# Fitting a helical minibinder to UreE

A surface that mixes charged and nonpolar groups poses a double problem. A binder must cover the nonpolar side chains, yet offer a partner to any charge that it removes from water. The site considered here, on the urease accessory protein UreE from Halobacteria, is such a surface, with acidic residues, arginines, prolines and a partly hydrophobic helix.

The target sequence, which may be one domain of the protein: MADRIASDTESVATHRLTIETVGRTSRPRLELPAELDLEAGDVVRLTLDGGEYHARVESNLDGALELRGAFDNTRLARSDDGEDRLAAWVDDSGVDPGRSVLLDVLTEGYHYGLREPGERVVYTARDPPDDSLSRIADSLEE

The starting minibinder, 70 residues long: NRFVDEMREVAAKIDRYAREGDDESSDYRLQMAKRVARAYALKLGSLRLAREADALEDADEFQRYLDELQ

Predicted starting complex, target first:
Amino acid sequence: MADRIASDTESVATHRLTIETVGRTSRPRLELPAELDLEAGDVVRLTLDGGEYHARVESNLDGALELRGAFDNTRLARSDDGEDRLAAWVDDSGVDPGRSVLLDVLTEGYHYGLREPGERVVYTARDPPDDSLSRIADSLEE
Amino acid sequence: NRFVDEMREVAAKIDRYAREGDDESSDYRLQMAKRVARAYALKLGSLRLAREADALEDADEFQRYLDELQ
Repeated sequence: MADRIASDTESVATHRLTIETVGRTSRPRLELPAELDLEAGDVVRLTLDGGEYHARVESNLDGALELRGAFDNTRLARSDDGEDRLAAWVDDSGVDPGRSVLLDVLTEGYHYGLREPGERVVYTARDPPDDSLSRIADSLEE
Repeated sequence: NRFVDEMREVAAKIDRYAREGDDESSDYRLQMAKRVARAYALKLGSLRLAREADALEDADEFQRYLDELQ
């Protein structure tokens, strides 16, 4: 079973995100492109700097989705508690606000990777648990 | 009600998986169950029920929510 995938593989969709900070807070936020299949309140698996973390999708005042942190497990991601690994990664990378980072889609709706522009990363992609609930939700919306 | 029957089965799976210690799988299933409940509430025309579904935080709350829908 081969689930390793390089960031420059043609099957990996890559989005350019801009790092923002709000007011006097030091915490970065990354606005997500609208075409991602995500909703506010979702928690995704996020690979960055060789670590596996979890990030909650938040809605801003304009209704766009964004990431505001990354945490060691899903409970911490939902409670916004513990060490913010996204903030740490931004600090360690020296990427200033207004600069770009790249978001790789590993498993749509579930697993994403972050990297600096020009960096090549080999991921171990994860699939969500075998569950068809999103398909059921789509059928109810028709 | 087929929707409620399916959601009760999902809630039981969430409860079982929480005992197995796989927090990520349990969280993902709860996340998807909330999407289904919200979609159903909106199809019923109730924004209140949709907001209540979005506020659910664990399998016990989800079970109580389903009981009230019947």

All structures and binding effects here are computed rather than measured, and may be mistaken. Each step alters the best design so far, called the baseline, and is compared with it.

## Step 1: L44Q

L44Q is predicted to improve affinity for the target. The starting design has no reliable placement on UreE, whereas this variant does. Q44, in binder helix 2, makes no lasting contact with the target, so the contacts do not explain the gain. The substitution is carried forward.

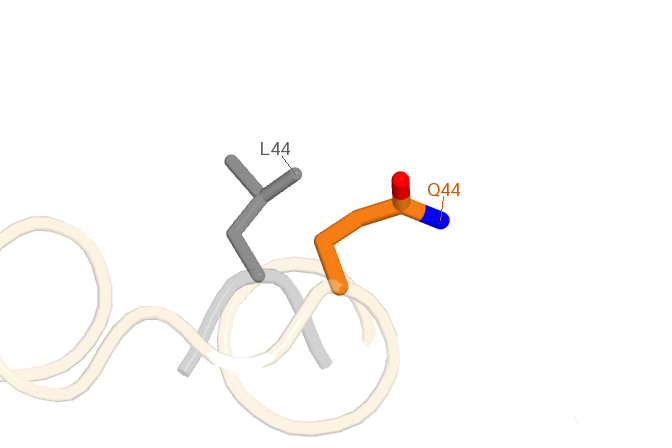
L44Q, with no target residue near enough to draw; close-ups show the old side chain in gray, the new one in orange and target residues in blue. Only one of the repeated predictions is pictured each time, with dashes for its possible hydrogen bonds; the text counts only contacts that most of the models share.

## Step 2: Q31R and A37S

Swapping in Q31R and A37S is expected to leave a far weaker binder. In the baseline, Q31 lies against target D42 and hydrogen-bonds to target R78 and the V43 backbone, while binder A37 has no steady partner. The variant cannot be placed reliably, and neither substitution can be blamed alone. Both are dropped.

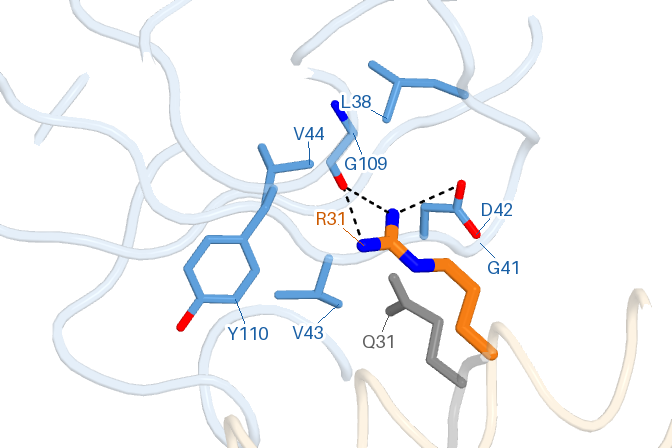
Q31R among target residues including G41, D42, V43 and Y110.

## Step 3: D27Y

Relative to the baseline, D27Y makes the modelled interaction much stronger. D27, in helix 2, touches target T74 and forms a salt bridge with target R78. Tyrosine gives up the charge pair but keeps touching these residues and reaches target V43. Its broad ring probably covers this patch better than a small carboxylate does. Neighboring binder Y28 also gains contact with target V43 and a hydrogen bond to the V44 backbone. D27Y joins the baseline.

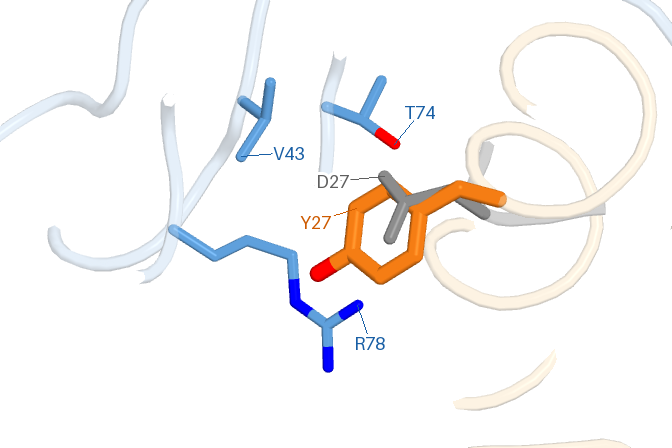
D27Y beside target V43, T74 and R78.

## Step 4: Q31S

The Q31S variant is predicted to bind much more weakly than the baseline. Glutamine rests against target D42 and hydrogen-bonds to the V43 backbone, whereas serine, apparently too short to reach this strand, holds no contact. A new salt bridge from binder E24 to target R126 does not compensate, and Q31 stays.

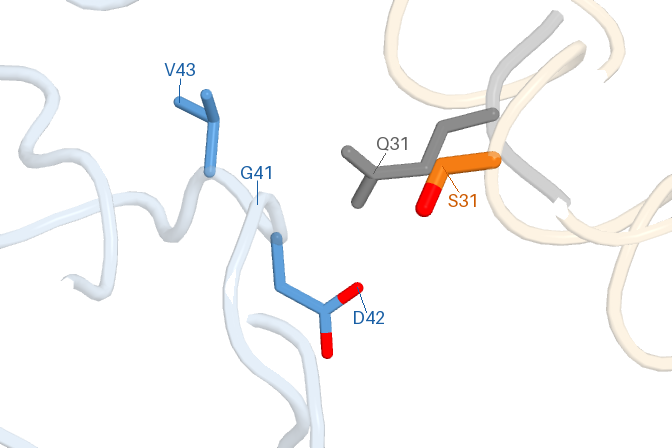
Q31S with target G41, D42 and V43.

## Step 5: M32R and V36I

Computationally, the binder carrying M32R and V36I binds more favorably than the baseline. Both helix 2 positions face the target helix bearing L133. Arginine preserves methionine's contact with L133 and turns a simple contact with target S134 into a hydrogen bond, as its long stem and polar tip allow. Isoleucine, like valine, meets target L133 and A137. This step cannot divide the credit, and both are kept.

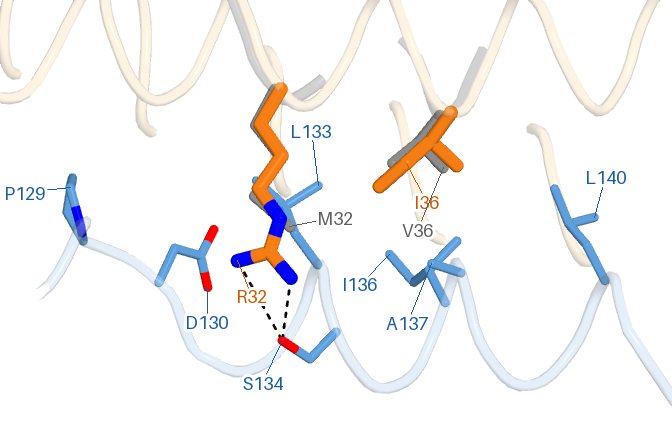
M32R and V36I with target residues including L133, S134 and A137.

## Step 6: K13I, R29T, L30F and A37L

Together, K13I, R29T, L30F and A37L improve predicted affinity. Only position 29 touches the target: arginine lies against P129, while the smaller threonine just grazes P129 and L133. Binder Y17 and S25 now reach target P129, perhaps using the vacated space, and binder E24 meets target Y110. Binder D23 loses its hydrogen bonding to target T74, and binder M7 leaves L133. No single cause is isolated, and all four enter the baseline.

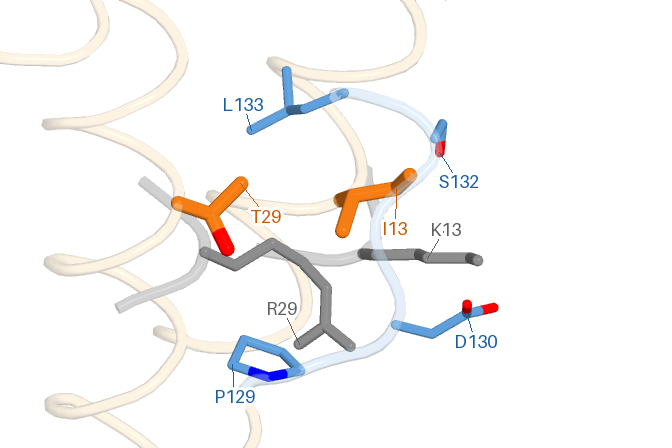
R29T and K13I with target P129, D130, S132 and L133.

## Step 7: Q31K and K43E

Introducing Q31K and K43E is expected to give a much weaker binder. K31 still touches target D42 but exchanges glutamine's hydrogen bond to it for one to the target G109 backbone. E43 stays against target L140 but loses lysine's hydrogen bond to its backbone, plausibly because a carboxylate cannot donate one. Either change may be responsible, and neither is kept.

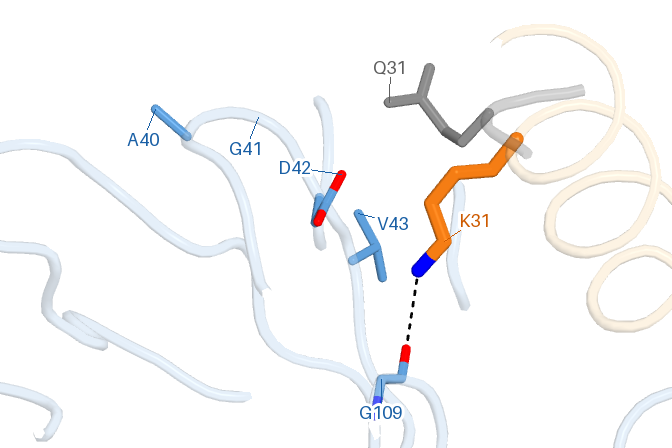
Q31K with target A40, G41, D42, V43 and G109.

## Step 8: E57Y

Compared with the baseline, E57Y makes the computed interaction weaker. E57, in a binder loop, only brushes target R78. Y57 lies against R78 and hydrogen-bonds to it through its own backbone. Meanwhile, binder E24, Y27 and Y28 lose contacts with target Y110, G41 and P128, respectively, although the tyrosines find others. A gain at the edge may therefore carry a cost at the center. E57 is retained.

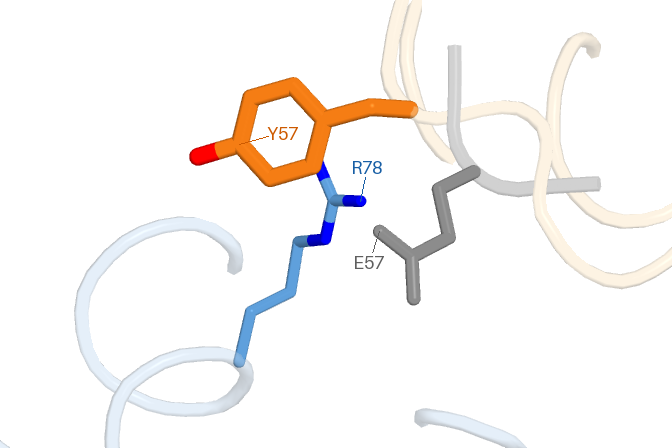
E57Y next to target R78.

## Step 9: K43Y

The K43Y variant is expected to show weaker binding than the baseline. Lysine, late in helix 2, lies along target L140 and hydrogen-bonds to its backbone, while tyrosine makes only glancing contact. Binder E24 also loses its hold on target Y110. A flexible hydrogen-bond donor seems to suit position 43, in keeping with step 7, and K43 stays.

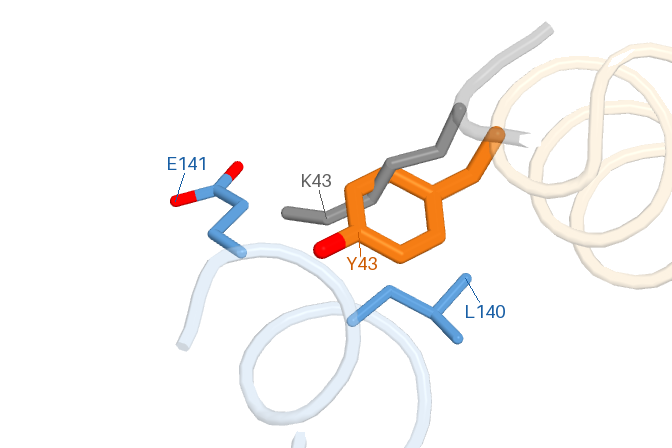
K43Y near target L140 and E141.

## Step 10: R35Q

In the computation, the binder carrying R35Q binds far less favorably than the baseline. R35, in helix 2, forms salt bridges with target E39 and D42, whereas glutamine offers only a hydrogen bond to D42. A neutral amide is probably a poor replacement for a positive group shared between neighboring carboxylates. The substitution is discarded.

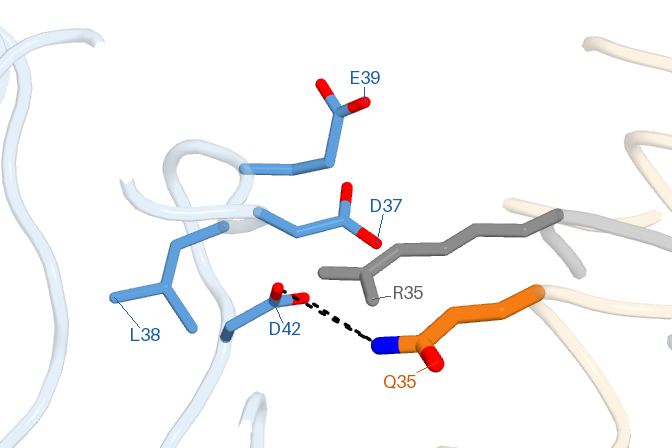
R35Q with target D37, L38, E39 and D42.

## Step 11: I36V

The reversion I36V leaves predicted affinity about where it is. Valine keeps the contact with target L133 but loses A137, while binder M7 and A33 gain contact with L133. The extra carbon seems to matter little, which hints that M32R contributed more in step 5, although the surrounding sequence has since changed. The baseline keeps I36.

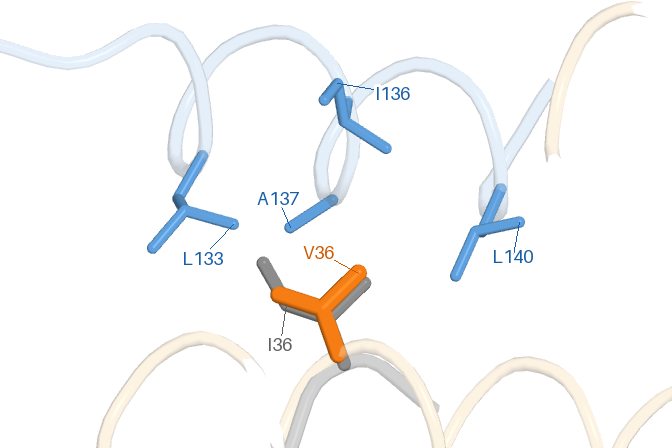
I36V facing target L133, I136, A137 and L140.

## Step 12: V10I

Swapping in V10I is predicted to leave a roughly equally good binder. V10, in helix 1, touches target L133, and isoleucine reaches target I136 as well. An added nonpolar contact thus need not bring a discernible benefit. V10 remains.

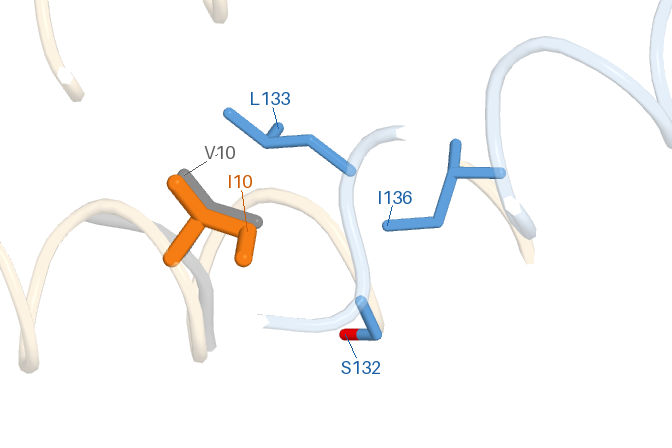
V10I with target S132, L133 and I136.

## Step 13: V10I and E24R

Relative to the baseline, V10I with E24R makes the modelled interaction far weaker, and no dependable binding arrangement remains. Since V10I alone is neutral, E24R is the likely cause. E24, early in helix 2, forms a salt bridge with target R45, sits against target H54 and Y110, and hydrogen-bonds to Y110. Arginine would bring a positive charge up to R45, presumably turning attraction into repulsion. The baseline is unchanged.

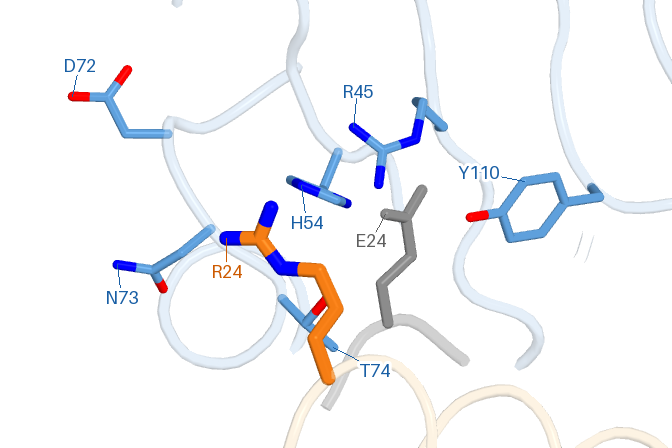
E24R among target residues including R45, H54, T74 and Y110.

## Step 14: Y27F

The Y27F variant is predicted to bind more weakly than the baseline. Phenylalanine preserves the ring's contacts with target V43, T74 and R78, but lacks the hydroxyl that now hydrogen-bonds to the target G41 backbone. Binder E24 also parts from target Y110. The hydroxyl appears to add something beyond the ring's packing, so Y27 is kept.

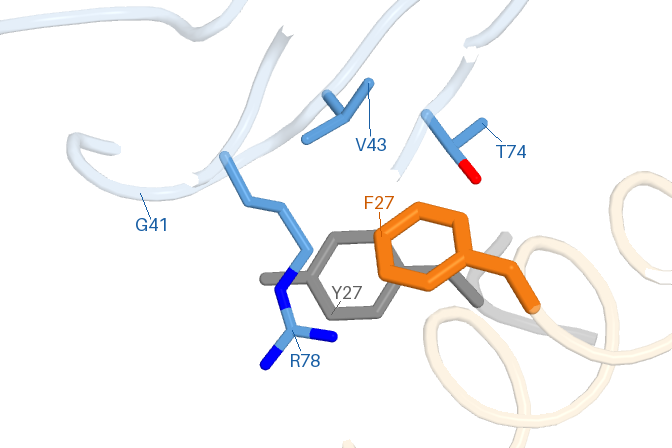
Y27F with target G41, V43, T74 and R78.

## Step 15: E24R and I36L

Computationally, the binder carrying E24R and I36L binds much less favorably than the baseline. It has no trustworthy placement, so neither the E24 network around target R45 nor the I36 contacts with target L133 and A137 can be followed. I36L is not tested alone, but the resemblance to step 13 points to the charge reversal. Both are dropped.

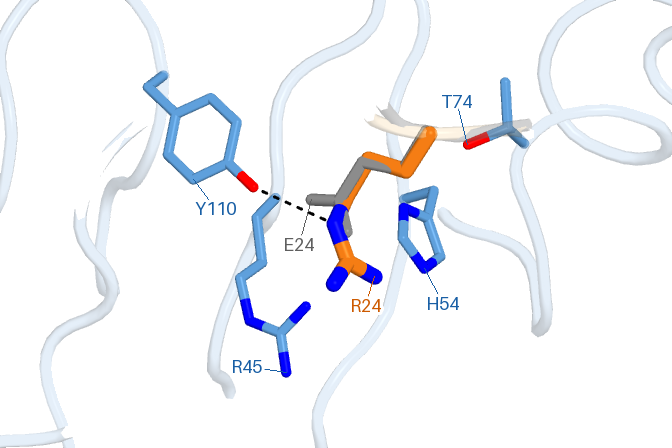
E24R with target R45, H54, T74 and Y110.

## Step 16: R2K, Q31R, R32Q and I36L

The combination of R2K, Q31R, R32Q and I36L leaves predicted affinity essentially as is. R31 gains a salt bridge with target D42 and a hydrogen bond to the A40 backbone. Q32 still touches target L133 but loses arginine's salt bridge with D37 and its hydrogen bonds to the D37 and G109 backbones. L36 adds contact with target I136, and binder position 2 remains without a steady partner.

Gains and losses may cancel. Arginine at position 31 is evidently tolerated here, so step 2 does not rule it out in general. The baseline stands.

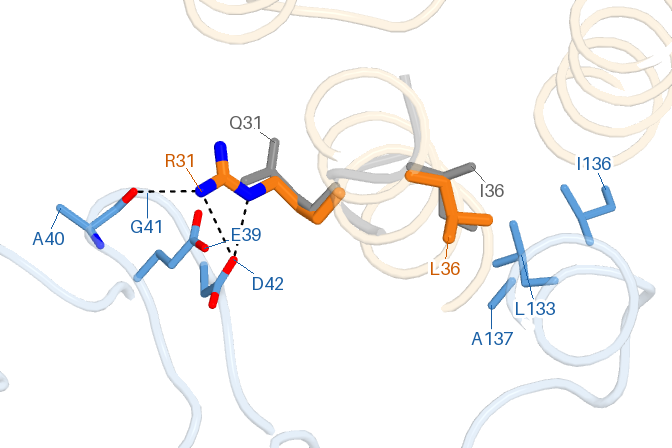
I36L and Q31R with target residues including A40, D42, L133 and I136.

## Step 17: E6R, Y28Q, R35I and E57R

Introducing E6R, Y28Q, R35I and E57R is expected to leave a far weaker binder. R6, in helix 1, loses glutamate's salt bridge with target R135. Q28 keeps target P129 but not tyrosine's contacts with Y110 and P128. I35 gives up the salt bridges with target E39 and D42, and R57 finds no lasting partner. The whole binder also shifts, so the loss cannot be apportioned, although step 10 makes position 35 a suspect. None is kept.

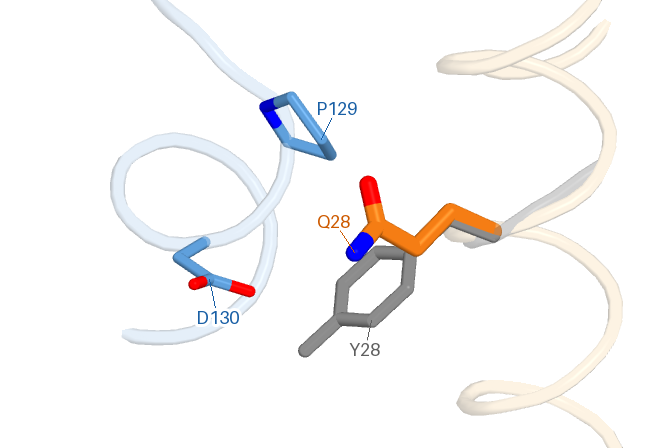
Y28Q with target P129 and D130, the old binder overlaid on the new pose.

## Step 18: R38A

Against the baseline, R38A makes the predicted interaction much weaker. R38, in helix 2, forms a salt bridge with target E39, while alanine makes no steady contact. As in step 10, binder Y28 moves from target P128 toward V43 and V44. The arginines at binder positions 35 and 38 may thus help to seat the whole helix. R38 stays.

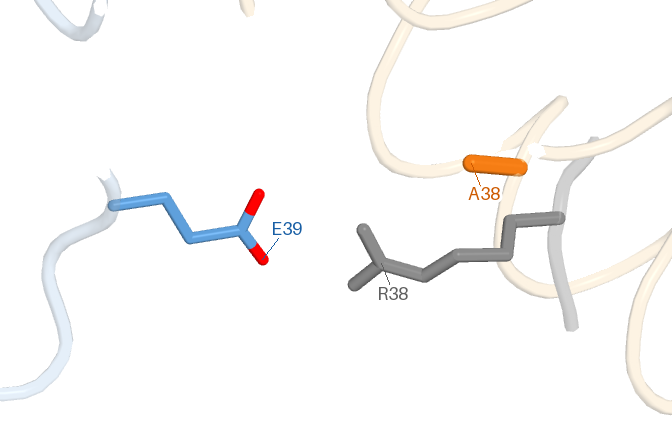
R38A opposite target E39.

## The resulting design

The best design is the one reached in step 6, carrying K13I, D27Y, R29T, L30F, M32R, V36I, A37L and L44Q. It is predicted to bind far better than the start, through a confidently modelled interface.

Its sequence: NRFVDEMREVAAIIDRYAREGDDESSYYTFQRAKRILRAYALKQGSLRLAREADALEDADEFQRYLDELQ

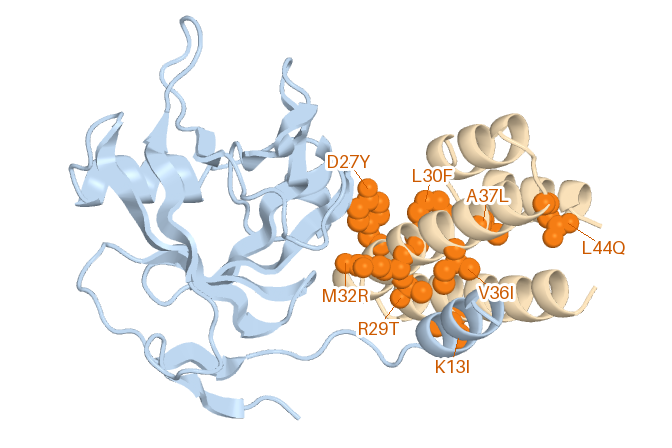
The whole final complex, with the target in pale blue, the binder in pale orange and side chains that differ from the start as orange spheres.

## What this target wants from a binder

The predictions favor complementary charges along binder helix 2: glutamate at position 24 for target R45 and Y110, arginine at 35 for target E39 and D42, and arginine at 38 for E39. They favor tyrosine at 27, whose ring covers target V43, T74 and R78 while its hydroxyl reaches the G41 backbone. Position 31 appears to need a long polar side chain near target D42, with glutamine the best supported and arginine tolerated in one combination. Lysine is preferred at 43, beside target L140.

In the modelled complex, binder F3, M7, V10, I36 and Y40 cover the nonpolar face formed by target L133, I136, A137 and L140, and either valine or isoleucine serves at 10 and 36. Binder Y28 lies against target Y110, P128 and P129, while binder E6, D23 and R32 pair with target R135, R75 and D37, respectively, though none of these is tested alone.

The predictions argue most strongly against reversing the charge at binder position 24, removing it at 35 or 38, and shortening 31 to serine. They also disfavor losing the hydroxyl at 27 and placing tyrosine at 43 or 57.